Scientist: The target is a polymerase beta nucleotidyltransferase domain-containing protein from the Patescibacteria group, possibly just one domain: MEKDAIIDEVVAIIRRHLPEKYKIYVFGSWAKGNALETSDLDMGILGDAAVDIGIMDRIVKETDIIPTLRSIDVVDLQAKSDDFRKGVLEYAKLIKN

The starting antibody Fv is: VH: EVQLVESGGGLVQPGGSLRLSCAASGFTISNYWVHWVRQAPGKGLEWVASITAAAGAISYADSVKGRFTISADTSKNTAYLQMNSLRAEDTAVYYCARDELLSLKYWGQGTLVTVSS VL: DIQMTQSPSSLSASVGDRVTITCRASQSVSFFVAWYQQKPGKAPKLLIYSASNLQSGVPSRFSGSRSGTDFTLTISSLQPEDFATYYCQQLYSTPFTFGQGTKVEIK

The two are predicted to dock like this:
């Protein structure tokens, strides 16, 4: 429940800034099913082009407002190396819009 | 210093058109959410439209969809609200505001649009 | 659309009074609510962001709180400069709706 609420809040923040053509993923331990109580939440954004760095900065700053003890990491998957992106996308969970 | 200055308001007949401008200084307008919010005389605040041009993100209130177009010109650091097919109920002071940390922190002074025959 | 039902629509109060204004969202907006003050002829001014965070430069007599979908703006000891109209706004999803406003008048 807390997990679903935090994901919903991050998705709402991302959707304030980015249209639906940008896909949103959960990855890392939360997506693999081995998350601990204190595990970071890893969220990925994927579009045809990289997200503007200023827009990413504002998304990250707004996620820092979420009242949780967990770290939240939001990354632009299009801006990562091809190997990193392919590795994440093999198991990442797509968030339905 | 962050500033927003609206202009382009005036008197127009029903069915007419106006273009409002929101000139920004102290920040790059294209990578921030900029909102238009209006206030009819003696009434409350109504959100109208918003844009983050660098992300291609645009949204409108249902009351203005199909009639109003929000845009931005990065070279002039200015957002625009093109208002077509104006109606009496569009009479209002129109504010532009910059979104920051889930709020509208910076507001312009507003520009009055009067739609009357 | 998410409706923000603000109450009361007006109130009369004396300097020094504790004033409470409420805003109810028609569905969950999490903590994505801001509060604004507006004086006649002026643009709105941000008071509270993220339901409970006091904006820089705003006096500490202003506070915000959340209980589920109920949001409250409190002025602990009303001052002469606080006579104004107050608005809540949800910024969770478009359209980013405002409450209808609360006019605070001198008694």
């Amino acid at each position: 429940m807390e997990k679903d609420a935090i994901i919903d809040e991050v998705v709402a923040i991302i959707r304030r800034h980015l249209p639906e053509k940008y896909k949103i993923y959960v990855f890392g331990s939360w997506a693999k099913g081995n998350a601990l109580e204190t595990s970071d939440l890893d969220m990925g954004i994927l579009g045809d082009a990289a997200v503007d760095i200023g827009i990413m900065d504002r998304i990250v700053k707004e996620t820092d407002i979420i009242p949780t003890l967990r770290s939240i990491d939001v990354v632009d998957l299009q801006a990562k190396s091809d190997d990193f992106r392919k590795g994440v996308l093999e198991y990442a969970k797509l968030i339905k819009n | 210093e962050v500033q927003l200055v609206e202009s382009g308001g005036g008197l127009v007949q029903p069915g007419g058109s106006l273009r409002l401008s929101c000139a920004a200084s102290g920040f790059t307008i294209s990578n921030y959410w900029v909102h238009w919010v209006r206030q009819a005389p003696g009434k409350g605040l109504e959100w109208v439209a918003s844009i983050t041009a660098a992300a291609g993100a645009i949204s409108y209130a249902d009351s203005v969809k199909g009639r109003f177009t929000i845009s931005a010109d990065t070279s002039k650091n200015t957002a625009y609200l093109q208002m077509n097919s104006l109606r009496a109920e569009d009479t209002a002071v129109y504010y532009c505001a910059r979104d920051e940390l889930l709020s509208l922190k910076y507001w312009g002074q507003g520009t009055l649009v009067t739609v009357s025959s | 659309d998410i409706q923000m039902t603000q109450s009361p629509s007006s109130l009369s109060a004396s300097v020094g009074d504790r004033v409470t204004i409420t805003c109810r969202a028609s569905q969950s907006v999490s903590f994505f609510v801001a509060w604004y003050q507006q004086k006649p002829g002026k643009a709105p001014k941000l008071l509270i962001y993220s339901a409970s965070n006091l904006q820089s430069g705003v006096p500490s007599r202003f506070s915000g709180s959340r209980s589920g979908t109920d949001f409250t703006l409190t002025i602990s000891s009303l001052q002469p400069e606080d006579f104004a109209t107050y608005y809540c706004q949800q910024l969770y999803s478009t359209p980013f709706t405002f409450g209808q406003g609360t006019k605070v008048e001198i008694k």

Where does it sit?

Colleague: On a mostly helical surface. Numbering each chain sequentially, VH W33, D99 and L102 and VL F32 surround target R16, with D99 forming a salt bridge. VH N31 and Y32 hydrogen-bond to target R58, while VH L101 and VL F31 cover target I65. All structures and binding effects here are computed estimates that only experiments could confirm.

Scientist: What does VH A57V do in the first round?

Colleague: Predicted binding is about the same. This CDR-H2 alanine only grazes target H17 and P19, whereas valine rests against both and L18. However, VH Y32 loses its hydrogen bond to target R58, and VH T52 and A54 lose their packing, perhaps cancelling the gain.

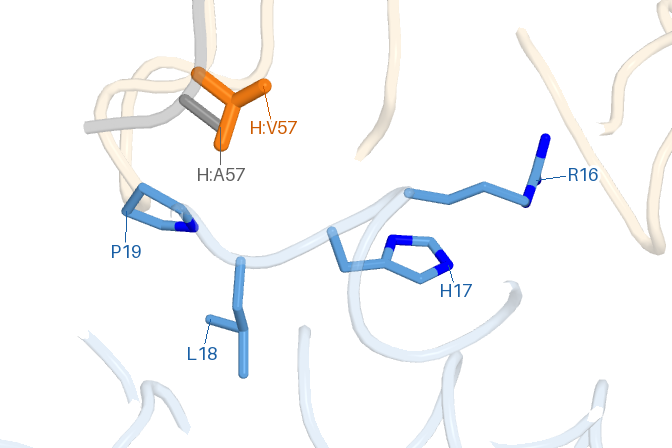
VH A57V is shown near target R16, H17, L18 and P19, with the old side chain gray, the new one orange and target residues blue. The close-ups each come from a single predicted structure, whose polar contacts are dashed; the text counts only contacts that most of the models share.

Scientist: And VH N31Q/G56S?

Colleague: No real change in binding is expected. The longer glutamine gives up the hydrogen bonds from CDR-H1 position 31 to target R58, and serine merely trades a faint contact with target P19 for one with K21. A new backbone hydrogen bond between VH L101 and target E62 may compensate.

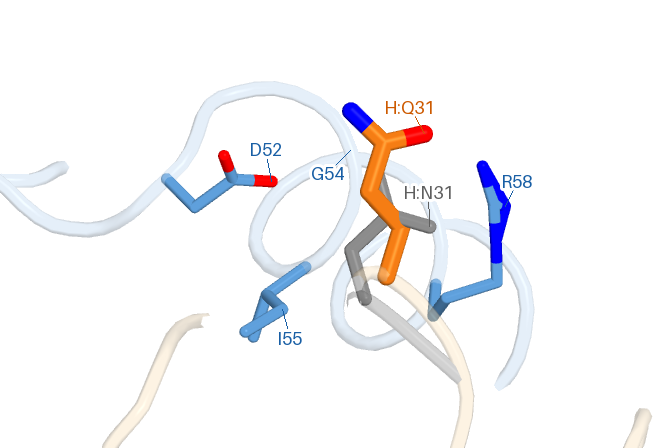
VH N31Q is shown with target D52, G54, I55 and R58.

Scientist: What about VH N31L?

Colleague: It is expected to bind much like the starting design, which we keep. Leucine cannot hydrogen-bond through its side chain, but retains the backbone bond to target R58 and leans on D52. Meanwhile, VH A54 leaves target D52, and VH W33 loses its bond to the target R16 backbone.

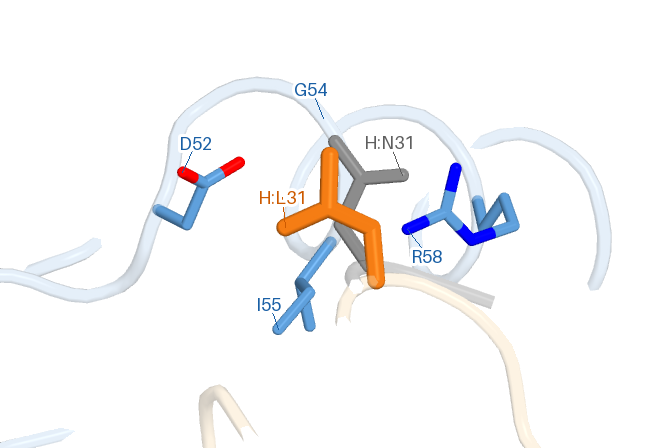
VH N31L is shown beside target D52, G54, I55 and R58.

Scientist: How does VH L102K fare?

Colleague: It is expected to be a far weaker binder. This CDR-H3 leucine lies against target R16 and E62, so lysine could plausibly be repelled by the arginine. The mutant has no reliable modelled placement, so that remains an inference.

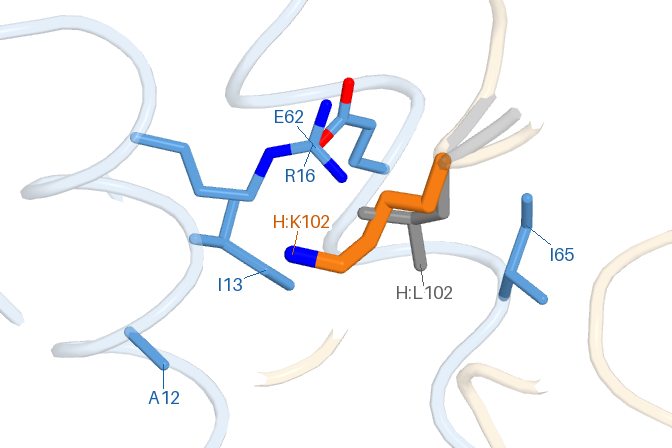
VH L102K is shown with target A12, I13, R16, E62 and I65.

Scientist: Then VH L101R/VL S50L?

Colleague: Again, expect a much weaker binder. VH L101 originally covers target K61 and I65, while VL S50 in CDR-L2 just brushes I65. Arginine may be unwelcome beside a lysine and a hydrophobic side chain, but the complex is too uncertain to interpret, and either mutation could be responsible.

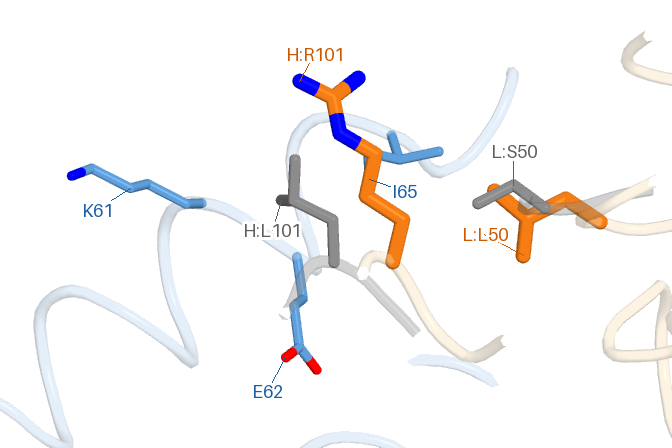
VH L101R/VL S50L is shown near target K61, E62 and I65.

Scientist: What happens with VH W33F/L102W?

Colleague: A far weaker binder is predicted. Phenylalanine lacks the ring NH with which tryptophan can hydrogen-bond to the target R16 backbone, and tryptophan at VH 102 might crowd the space beside R16. Without a dependable structure or separate mutants, neither explanation is established.

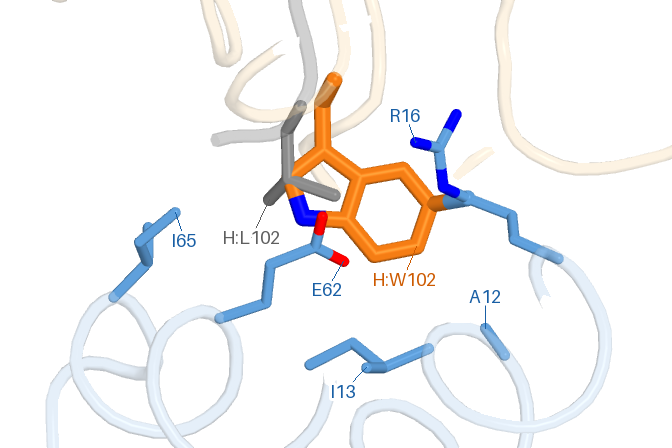
VH L102W is shown among target A12, I13, R16, E62 and I65.

Scientist: And VH A57H?

Colleague: This is expected to be a stronger binder, and becomes the best design so far. Where alanine hardly reached, histidine packs against target H17, L18 and P19 and hydrogen-bonds to the backbone of R15 and R16. VH N31 also settles against target D52, although VH W33 loses its R16 hydrogen bond and H17 contact. Valine reached the same patch without benefit, suggesting that the polar ring matters.

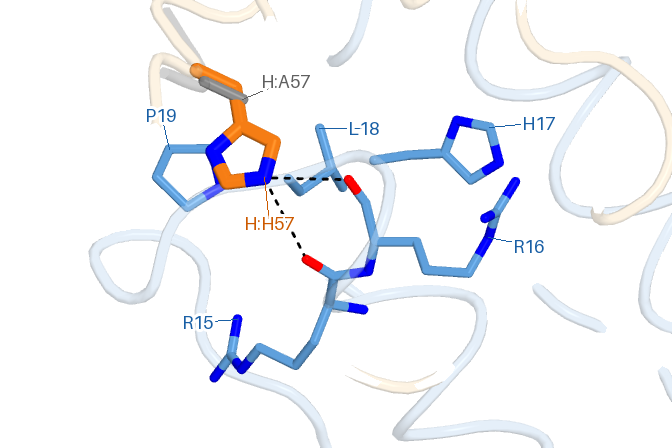
VH A57H is shown with target R15, R16, H17, L18 and P19.

Scientist: With that histidine in place, what does VH T52L do?

Colleague: The result is expected to be a much weaker binder. In CDR-H2, leucine keeps threonine's contact with target I55 and adds H17, and VH W33 regains its hydrogen bond. But VH N31 loses its hold on target D52 and a hydrogen bond to R58. The extra bulk may displace the neighboring loop.

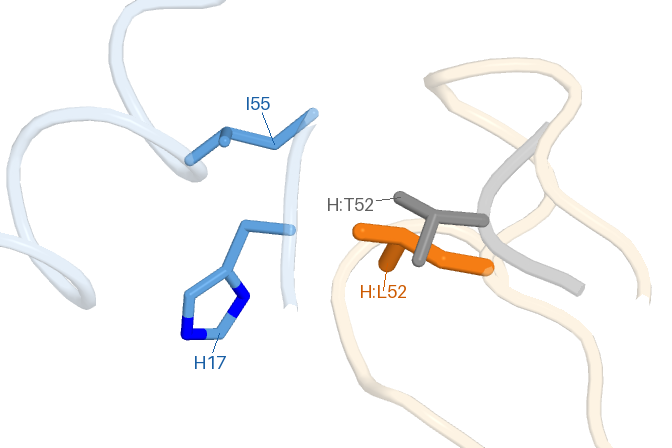
VH T52L is shown beside target H17 and I55.

Scientist: What of VH G56Y/L102F?

Colleague: That pair is predicted to be a far weaker binder too. Glycine only skims target P19, and tyrosine could strain its loop, while phenylalanine may fit poorly against target R16 and E62. No trustworthy arrangement emerges to distinguish those possibilities.

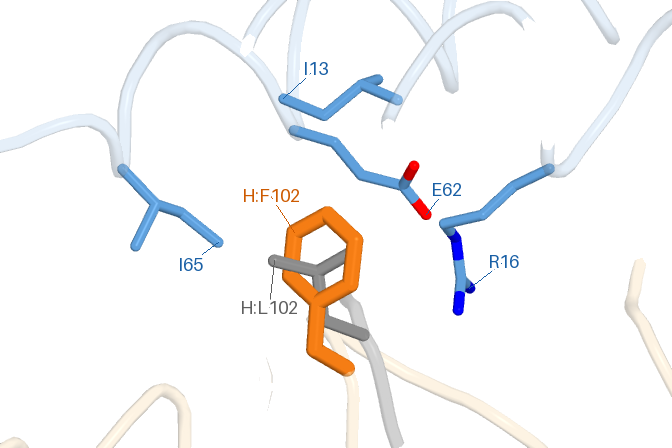
VH L102F is shown with target I13, R16, E62 and I65.

Scientist: And VH L102K, now alongside VH H57?

Colleague: It is still expected to be a much weaker binder. Here lysine touches target R16, bringing two positive charges together, and lacks leucine's packing against E62. Elsewhere, VH A55 and W33 gain contacts, while VH N31 and T52 lose some. This supports the suspected repulsion.

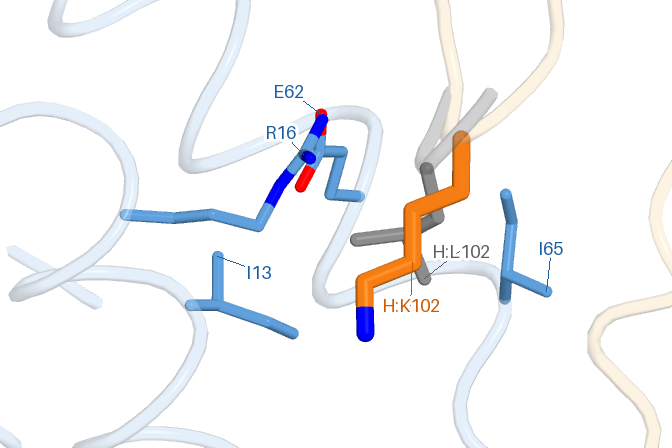
VH L102K is shown near target I13, R16, E62 and I65.

Scientist: How about VH Y32N/W33I?

Colleague: We expect a far stronger binder, which becomes the best design so far. In CDR-H1, asparagine preserves tyrosine's hydrogen bond and packing with target R58. Isoleucine touches target R16 and H17, where tryptophan had retained only R16, and VL F96 now reaches R16 too. Smaller side chains may permit a closer fit, though neither mutation can be credited alone. The gain comes despite VH H57 losing its R16 hydrogen bond and VH R98 approaching the like-charged target R58.

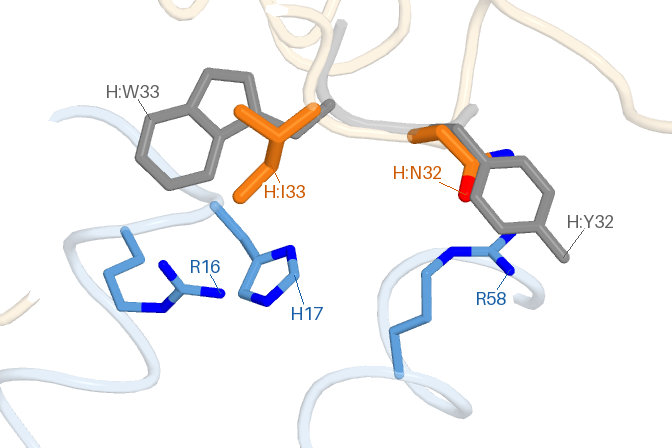
VH Y32N/W33I is shown with target R16, H17 and R58.

Scientist: Building on that, what does VH N31S/VL Y92R give?

Colleague: Expected binding hardly moves. Serine keeps the hydrogen bonds to target R58, exchanging the D52 contacts for packing on G54. In CDR-L3, arginine rests on target A12 as tyrosine did, and the VL L91 backbone gains a hydrogen bond to target R16.

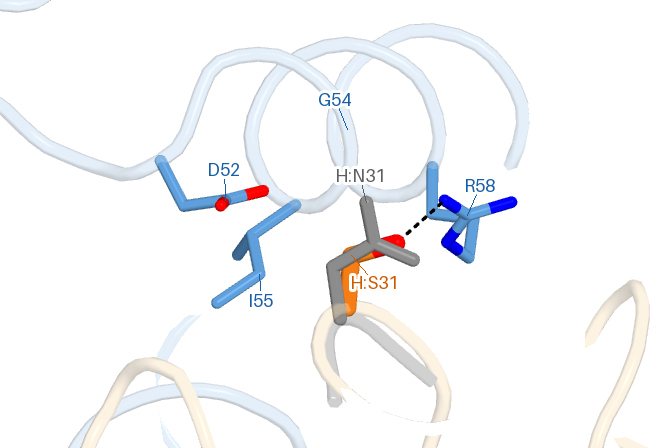
VH N31S is shown beside target D52, G54, I55 and R58.

Scientist: And VH N31S alone?

Colleague: It is predicted to be an equally strong binder, so asparagine stays. Serine makes the same exchange, suggesting that the hydrogen bond to target D52 is dispensable. Comparing these two rounds, VL Y92R appears roughly neutral as well.

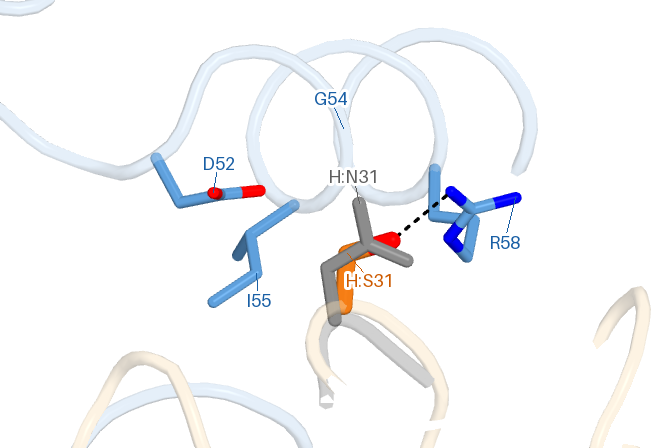
VH N31S is shown with target D52, G54, I55 and R58.

Scientist: What comes of VH H57F/VL S50D?

Colleague: This combination is expected to be a weaker binder. Phenylalanine covers target R16 through P19 but cannot make histidine's hydrogen bond to the R15 backbone. Aspartate presses a charge against hydrophobic target I65, which serine scarcely touched. Either could contribute.

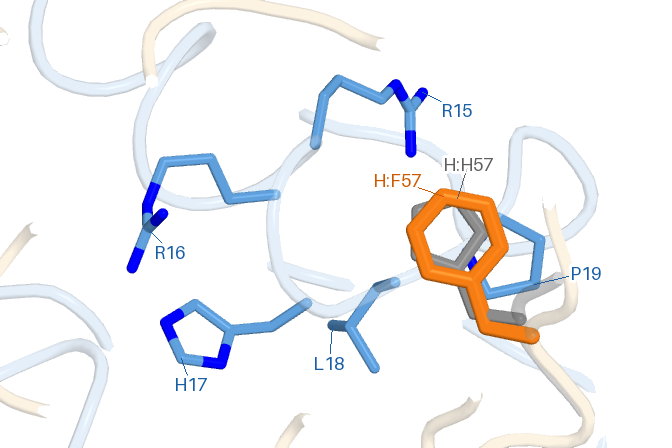
VH H57F is shown near target R15, R16, H17, L18 and P19.

Scientist: And VH N32M/L101I?

Colleague: Binding is predicted to stay about level. Methionine lies against target R58 without asparagine's hydrogen bond, and isoleucine keeps target I65 but loses K61. VH N31 also sheds hydrogen bonds. VH R98 no longer sits close to target R58, which may offset those losses.

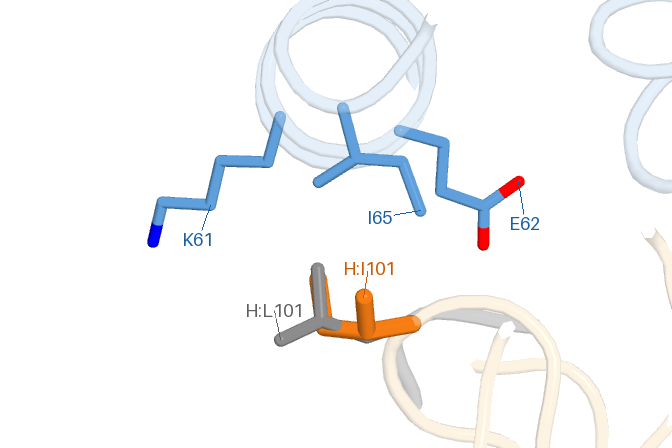
VH L101I is shown with target K61, E62 and I65.

Scientist: Which design is best overall?

Colleague: The one carrying VH Y32N/W33I/A57H. It has a confidently modelled interface and is expected to be a far stronger binder than the start: VH: EVQLVESGGGLVQPGGSLRLSCAASGFTISNNIVHWVRQAPGKGLEWVASITAAAGHISYADSVKGRFTISADTSKNTAYLQMNSLRAEDTAVYYCARDELLSLKYWGQGTLVTVSS VL: DIQMTQSPSSLSASVGDRVTITCRASQSVSFFVAWYQQKPGKAPKLLIYSASNLQSGVPSRFSGSRSGTDFTLTISSLQPEDFATYYCQQLYSTPFTFGQGTKVEIK

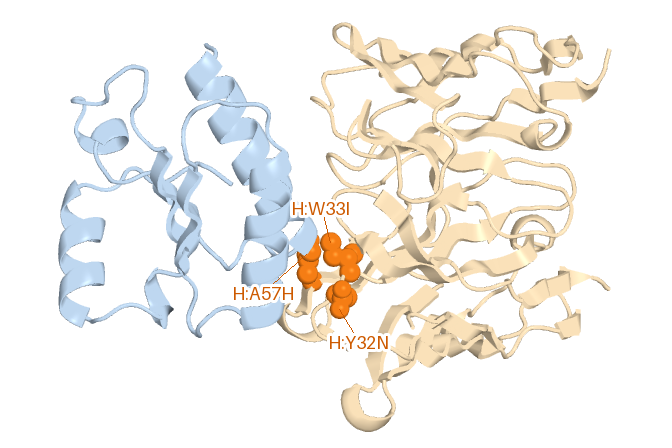
The final complex is shown with the target pale blue, the binder pale orange and side chains that differ from the start as orange spheres.

Scientist: So what does this target want from a binder?

Colleague: The predictions favor enclosing target R16 with hydrophobic side chains, from VH I33 and L102 and VL F32 and F96, alongside the VH D99 salt bridge. VL F31 and an aliphatic residue at VH 101 cover target I65, and VL S30 hydrogen-bonds to target E9, though D99, S30 and the VL phenylalanines were never varied.

At VH 57, they favor histidine, which both packs and hydrogen-bonds to the target backbone. The compact VH N32/I33 pair suits target R58, R16 and H17, while VH 31 tolerates several side chains. Avoid lysine at VH 102 and leucine at VH 52. Aromatics at VH 102 and arginine at VH 101 also look risky, although they appear only in paired mutations.